The target is a DUF5675 domain-containing protein.

Target sequence: MNSLVLIRTHFEEKQTLGQLFVLNDQADELFSCFTLELPWKDNEQFVSCIPAGRYKVVPRNSEKYGDHLHILGVPDRSLILIHEANFYFELLGCICIGRKQLDINGDSLKDVTSSVATKNKLLSFITQPTEISIS

Starting minibinder sequence: DRRDHLSRPVRNFATAALRLLETGRGTADQVRERFAQIVPDDLTSEQEKRDALAIFEELVQEVLRRLWAQ

Backbone model:
Amino acid sequence: MNSLVLIRTHFEEKQTLGQLFVLNDQADELFSCFTLELPWKDNEQFVSCIPAGRYKVVPRNSEKYGDHLHILGVPDRSLILIHEANFYFELLGCICIGRKQLDINGDSLKDVTSSVATKNKLLSFITQPTEISIS
Amino acid sequence: DRRDHLSRPVRNFATAALRLLETGRGTADQVRERFAQIVPDDLTSEQEKRDALAIFEELVQEVLRRLWAQ
Repeated sequence: MNSLVLIRTHFEEKQTLGQLFVLNDQADELFSCFTLELPWKDNEQFVSCIPAGRYKVVPRNSEKYGDHLHILGVPDRSLILIHEANFYFELLGCICIGRKQLDINGDSLKDVTSSVATKNKLLSFITQPTEISIS
Repeated sequence: DRRDHLSRPVRNFATAALRLLETGRGTADQVRERFAQIVPDDLTSEQEKRDALAIFEELVQEVLRRLWAQ
């Protein structure tokens, strides 16, 4: 069963940057991509990224995002997703993913690129409930 | 593979952290510190903790040697 590890690498005023890894049962890397989240603001709804920890993750579908991932069991938060987006201001506490971390709108903050394609590739590896470790 | 002596969650973290080091997206000190924070959550004895820290340090040194000796 494939599992996920998110390592946060940069903690900025307006955002958190990281890398997400897909690992097989032997803990070998099958895939990785970059992440963007909101900054840590004491787990406050809408403005904070979620606490570090281990969470269940399940495949989910919705009209807005199509297929994506739902992180369960987050203290005091609901509907925390891994979905496509490019910029921190599109997020209300979810995690978005991309191929690269680059400033694409000229505000000197790195964004994530190719988010839809990256999500689709990630989902090719995560086809059943699993776990994410965030640190 | 020395990682086989680690629990699954610790082994998963080790793979990810060593990849960050290999690609220059994390420093050796950063990955060492983060690994030490993960180990207490997953292990129950001081010997297991010492063994995990030693294994991870050996893997870090292998990555550093490859980066500089190539």

Every structure and effect described here comes from computer prediction, not from measurement.

## Candidate 1: position 20

We begin with tyrosine in place of the binder's Leu20, and the candidate ranks far lower than the starting design. Leu20, on helix 1, nestles against the target's strand residues Ile7, Thr9, Gln19 and Phe21. With tyrosine, no reliable bound arrangement emerges, so we can only infer that the large, rigid ring fits poorly there.

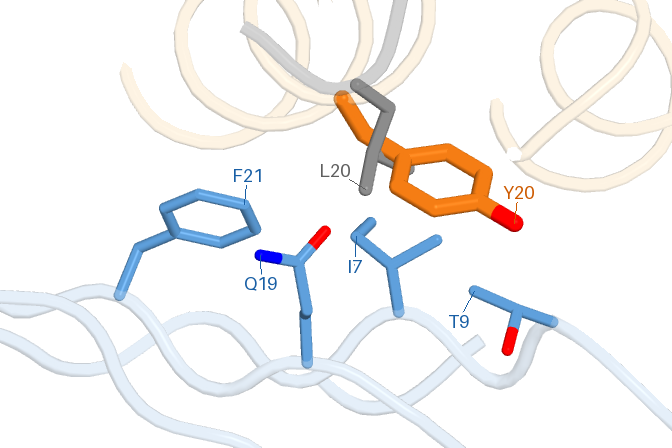
Tyrosine (orange) in place of Leu20 (gray), with target residues Ile7, Thr9, Gln19 and Phe21 in blue. Each close-up shows one of several predicted models, with close polar atoms joined by dashes; the discussion ignores those that don't recur across predictions.

## Candidate 2: position 9

With aspartate in place of Pro9, predicted affinity falls sharply. This helix 1 proline rests against the target's Arg54. You might expect an acid to pair with that arginine, but the variant cannot be placed with confidence. Perhaps the proline's nonpolar ring or its constraint on the backbone matters more.

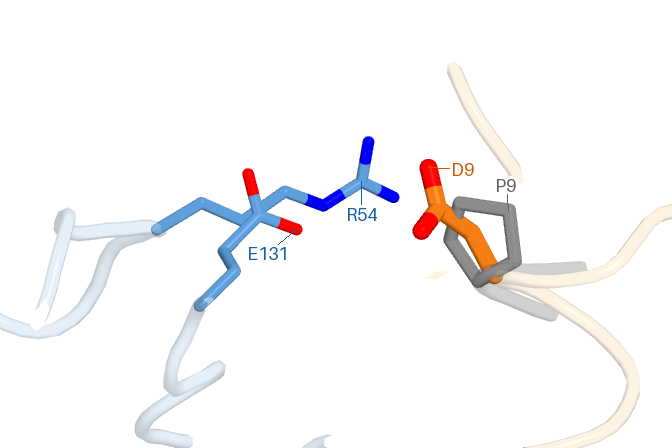
Aspartate in place of Pro9, laid onto the parent's pose near target Arg54 and Glu131.

## Candidate 3: position 13

Isoleucine in place of Phe13 ranks lower than the parent sequence. The phenylalanine reaches from helix 1 to the target's Ile7, whereas the isoleucine variant's placement is uncertain. Both side chains are hydrophobic, which suggests that shape counts too.

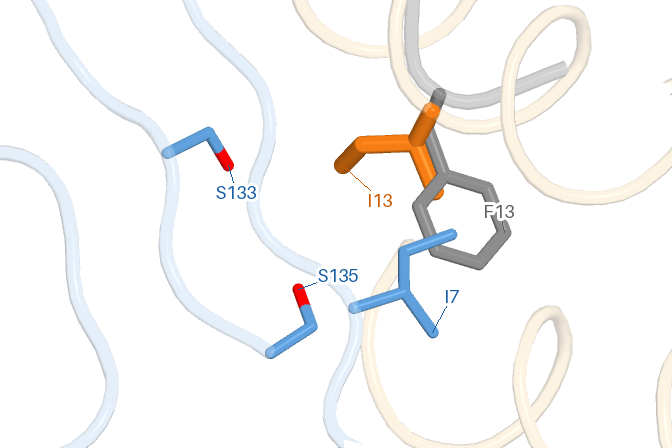
Isoleucine in place of Phe13, beside target Ile7, Ser133 and Ser135.

## Candidate 4: positions 15, 20 and 25

Now take phenylalanine in place of Thr15, aspartate in place of Leu20 and threonine in place of Arg25. The predicted effect is strongly negative. In the parent, Thr15 on helix 1 touches target Leu23 and Ala27 and hydrogen-bonds to the Ala27 backbone, while the binder's loop residue Arg25 lies against target Phe34. The variant gives no trustworthy complex. Putting a charge into Leu20's largely nonpolar site is a plausible cause, but we cannot separate the changes.

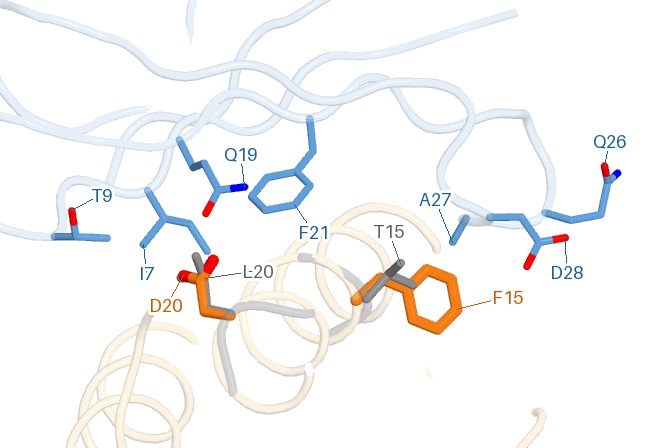
Phenylalanine in place of Thr15 and aspartate in place of Leu20, laid onto the parent's pose near target Ile7, Phe21 and Ala27.

## Candidate 5: position 16

Glutamate in place of Ala16 ranks far lower. The alanine's methyl group points from helix 1 toward the target's Val5, Ile7 and Phe21. With glutamate, the prediction finds no convincing fit, probably because a long, charged side chain suits neither the space nor its oily surroundings.

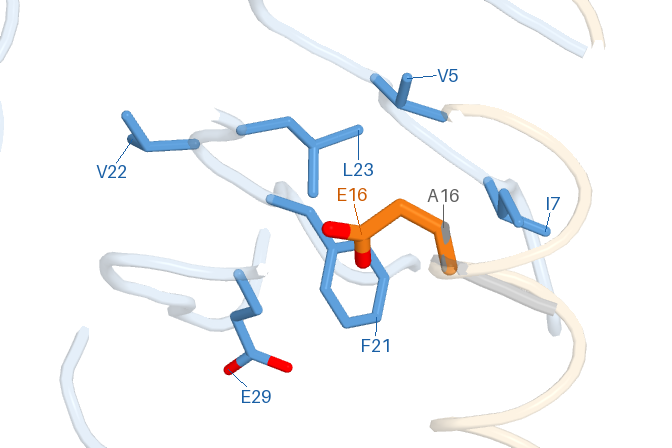
Glutamate in place of Ala16, overlaid on the parent's pose with target Val5, Ile7, Phe21 and Leu23.

## Candidate 6: position 12

With leucine in place of Asn12, predicted affinity rises sharply. The asparagine, on helix 1, hydrogen-bonds to target Ser3 and touches Leu23. Leucine gives up that bond and meets both Leu23 and Ala27, while the binder's Arg8 stops packing against target Asp25. Nonpolar contact seems to be worth more here than the hydrogen bond. This candidate becomes the parent sequence.

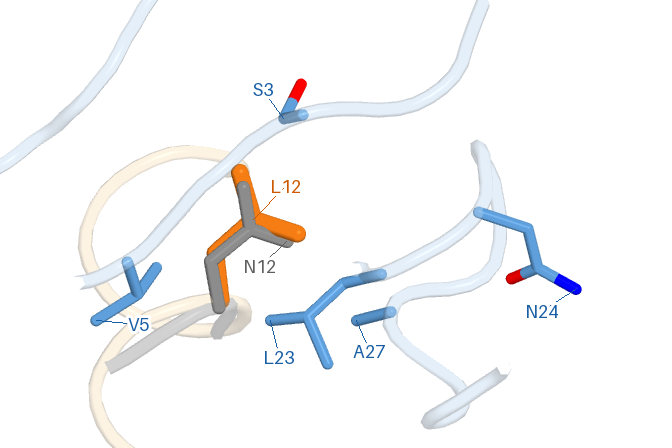
Leucine in place of Asn12, among target Ser3, Val5, Leu23 and Ala27.

## Candidate 7: positions 20, 25 and 34

Next come serine in place of Leu20, leucine in place of Arg25 and valine in place of Arg34, and the combination ranks far lower. Arg34, on helix 2, normally hydrogen-bonds to the target backbone at Arg8 and Ser135. The new contacts cannot be read reliably. Small, polar serine would probably leave Leu20's site underfilled, though any of the changes could contribute.

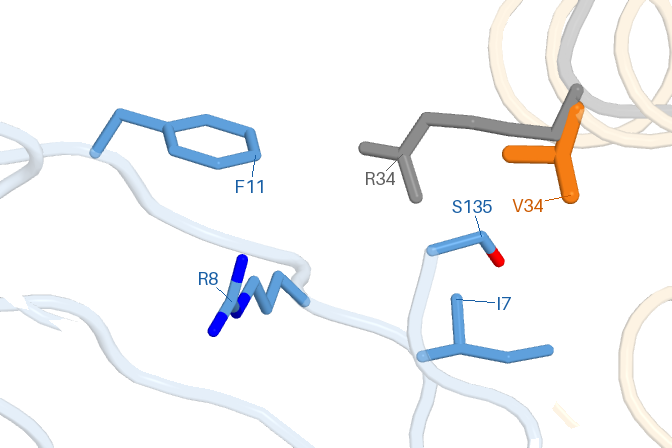
Valine in place of Arg34, laid onto the parent's pose near target Ile7, Arg8, Phe11 and Ser135.

## Candidate 8: position 34

What about valine in place of Arg34 alone? The predicted effect is negative. Valine's side chain cannot make the arginine's hydrogen bonds and only grazes target Ser135, which the binder's Phe13 now contacts. The drop is smaller than for candidate 7, suggesting that the changes at 20, 25 or both added to that loss.

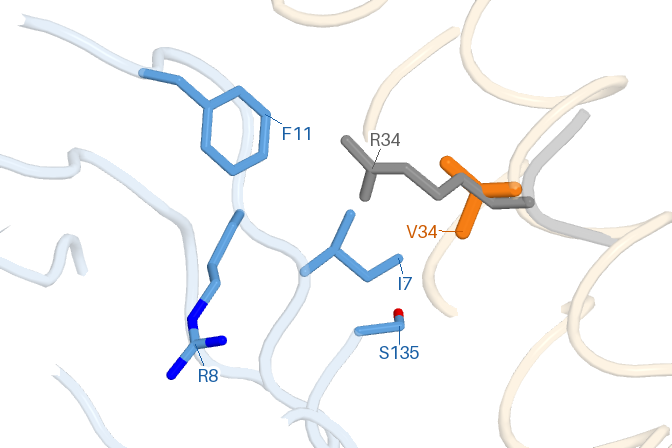
Valine in place of Arg34, with target Ile7, Arg8, Phe11 and Ser135.

## Candidate 9: position 26

Methionine in place of Gly26 ranks far higher. The glycine, in the loop between the helices, has no lasting contact with the target, whereas methionine reaches target Thr9. The binder's Ala16 also gains contact with target Ile7, and Thr15 loses its packing against target Ala27. A flexible, nonpolar side chain here appears to extend the interface, and the change is carried forward.

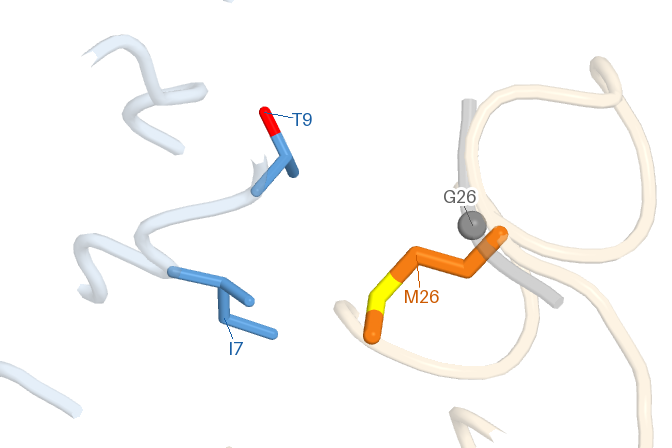
Methionine in place of Gly26, near target Ile7 and Thr9.

## Candidate 10: position 3

With isoleucine in place of Arg3, predicted affinity falls. From the binder's N-terminal loop, arginine forms a salt bridge with target Asp28 and a hydrogen bond to the Ala27 backbone. Isoleucine holds on to nothing, and the binder's Arg11 also loses touch with Ala27. Those unreplaced contacts probably explain the cost.

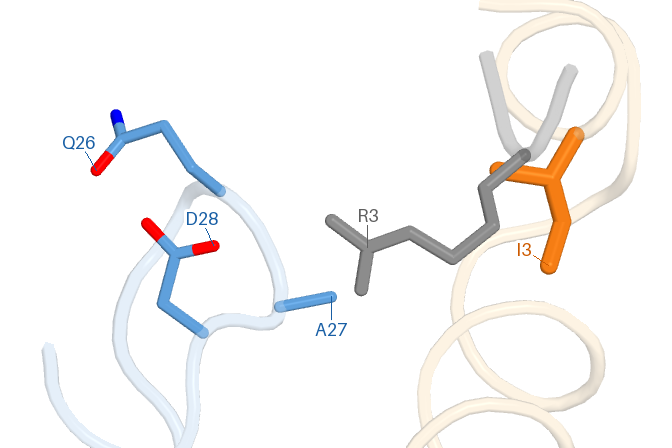
Isoleucine in place of Arg3, beside target Gln26, Ala27 and Asp28.

## Candidate 11: position 41

Isoleucine in place of Asp41 leaves the ranking about the same. Neither side chain engages the target steadily from this spot on helix 2. The neighbouring binder residue Asp42 picks up a salt bridge with target Arg54, without evident benefit, and the parent sequence stays as it is.

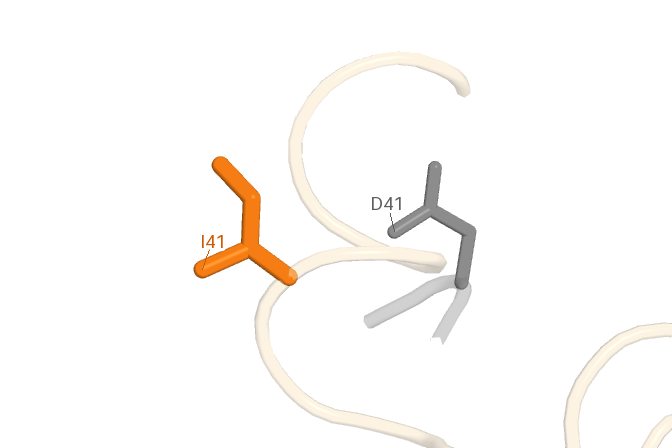
Isoleucine in place of Asp41, with the parent laid onto the new pose and no target residue near enough to draw.

## Candidate 12: position 25

For glutamate in place of Arg25, the predicted effect is roughly neutral. Arginine leans on target Phe34, while glutamate just brushes Gln19, and the binder's Leu20 loses contact with target Thr9. Since even a charge reversal is tolerated, this loop position seems to contribute little. The parent keeps its arginine.

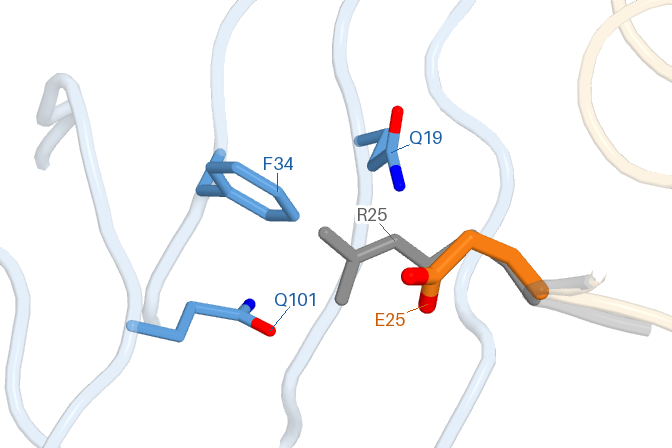
Glutamate in place of Arg25, with target Gln19, Phe34 and Gln101.

## Candidate 13: position 8

With lysine in place of the binder's Arg8, predicted affinity is essentially unchanged. This helix 1 arginine hydrogen-bonds to target Ser3 and the Asp25 backbone, and both packs against and forms a salt bridge with Asp25. Lysine retains only the salt bridge, so positive charge may be enough. The change is not kept.

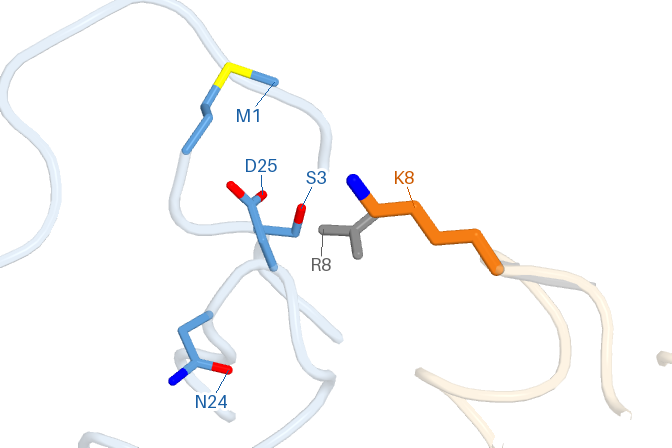
Lysine in place of Arg8, near target Met1, Ser3, Asn24 and Asp25.

## Candidate 14: position 13

Glutamine in place of Phe13 ranks lower. It trades the ring's contact with target Ile7 for a hydrogen bond to Ser133. The binder's Arg8, Leu12 and Ile38 gain contacts with target Met1, Ser3 and Ser135, respectively, but these do not compensate. Taken with the isoleucine result, this suggests a preference for a broad aromatic side chain.

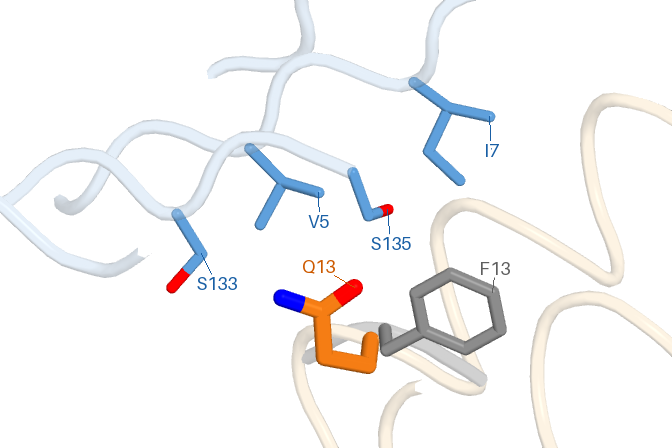
Glutamine in place of Phe13, among target Val5, Ile7, Ser133 and Ser135.

## Candidate 15: positions 13, 20 and 34

Here we have serine in place of Phe13, asparagine in place of Leu20 and glutamine in place of Arg34. Predicted affinity falls steeply, and the modelled complex is too uncertain to interpret. The likely costs are hydrophobic cover over target Ile7 and Phe21 and the arginine's bonds to the target backbone, though we cannot apportion them.

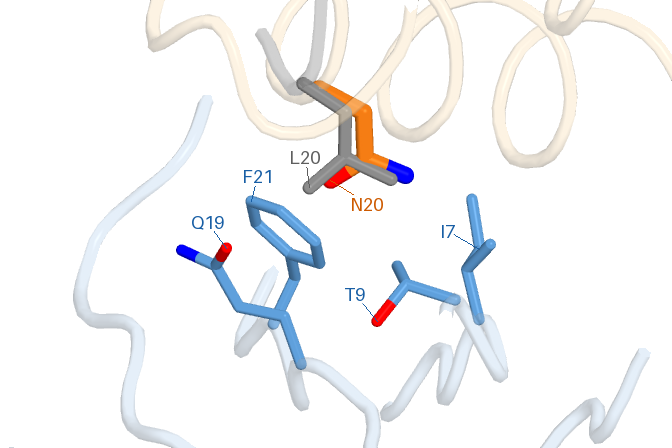
Asparagine in place of Leu20, overlaid on the parent's pose with target Ile7, Thr9, Gln19 and Phe21.

## Candidate 16: positions 38, 41 and 42

On helix 2, consider phenylalanine in place of Ile38, isoleucine in place of Asp41 and alanine in place of Asp42. This candidate ranks higher, and all three changes are kept. Previously, Ile38 only skimmed target Ser135, and neither aspartate held a steady contact. Now Phe38 lies against target Arg54, Ser133 and Ser135, Ile41 covers Ala52, Gly53 and Arg54, and Ala42 lightly touches Arg54.

Elsewhere, the binder's Phe13 gains target Val5 and Ser135, its Arg8 swaps a backbone hydrogen bond from target Asp25 to Met1, and its Arg3 lets go of target Ala27 and Asp28. Ile41 alone was neutral, so the gain presumably needs at least one of its companions.

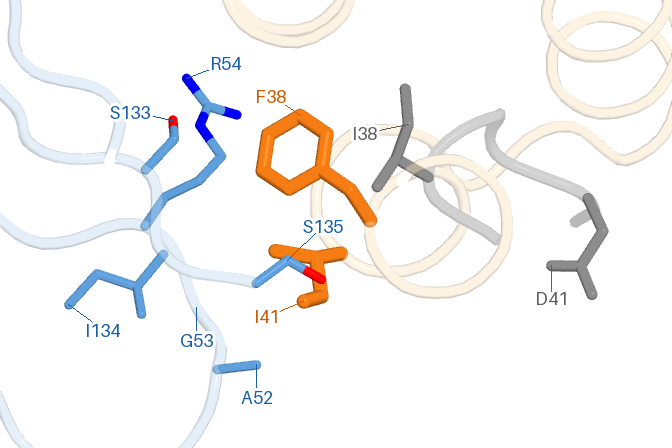
Phenylalanine in place of Ile38 and isoleucine in place of Asp41, with target Ala52, Gly53, Arg54, Ser133 and Ser135.

## What the predictions favor

Candidate 16 is the best overall and ranks far higher than the start. It carries Leu12, Met26, Phe38, Ile41 and Ala42, and its interface is predicted with confidence.

Final sequence: DRRDHLSRPVRLFATAALRLLETGRMTADQVRERFAQFVPIALTSEQEKRDALAIFEELVQEVLRRLWAQ

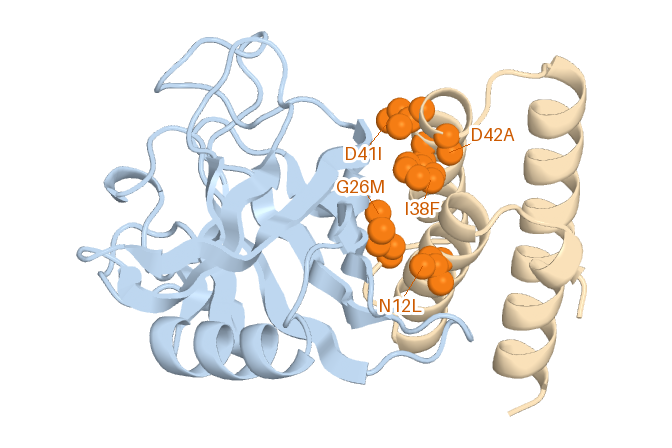
The whole final complex, with the target pale blue, the binder pale orange and side chains that differ from the start as orange spheres.

So what does this target want? The predictions favor a nonpolar face on helix 1 laid across the target's Val5, Ile7, Phe21 and Leu23, with leucine at binder position 12, phenylalanine at 13, a small alanine at 16 and leucine at 20. Around that core, they favor proline at 9, methionine at 26 reaching target Thr9, and arginine at 34, which ends up against target Ile7 and Phe11. Nonpolar residues at 38, 41 and 42 help as a group near target Arg54.

Binder position 8 accepts arginine or lysine opposite target Asp25, and position 25 tolerates either charge. Arginine is preferred to isoleucine at 3, although its contacts are absent from the final complex. The predictions disfavor acids at 9 or 16, isoleucine or glutamine at 13, valine at 34 and tyrosine at 20. Small polar residues at 20 also look risky, though they appear only alongside other changes.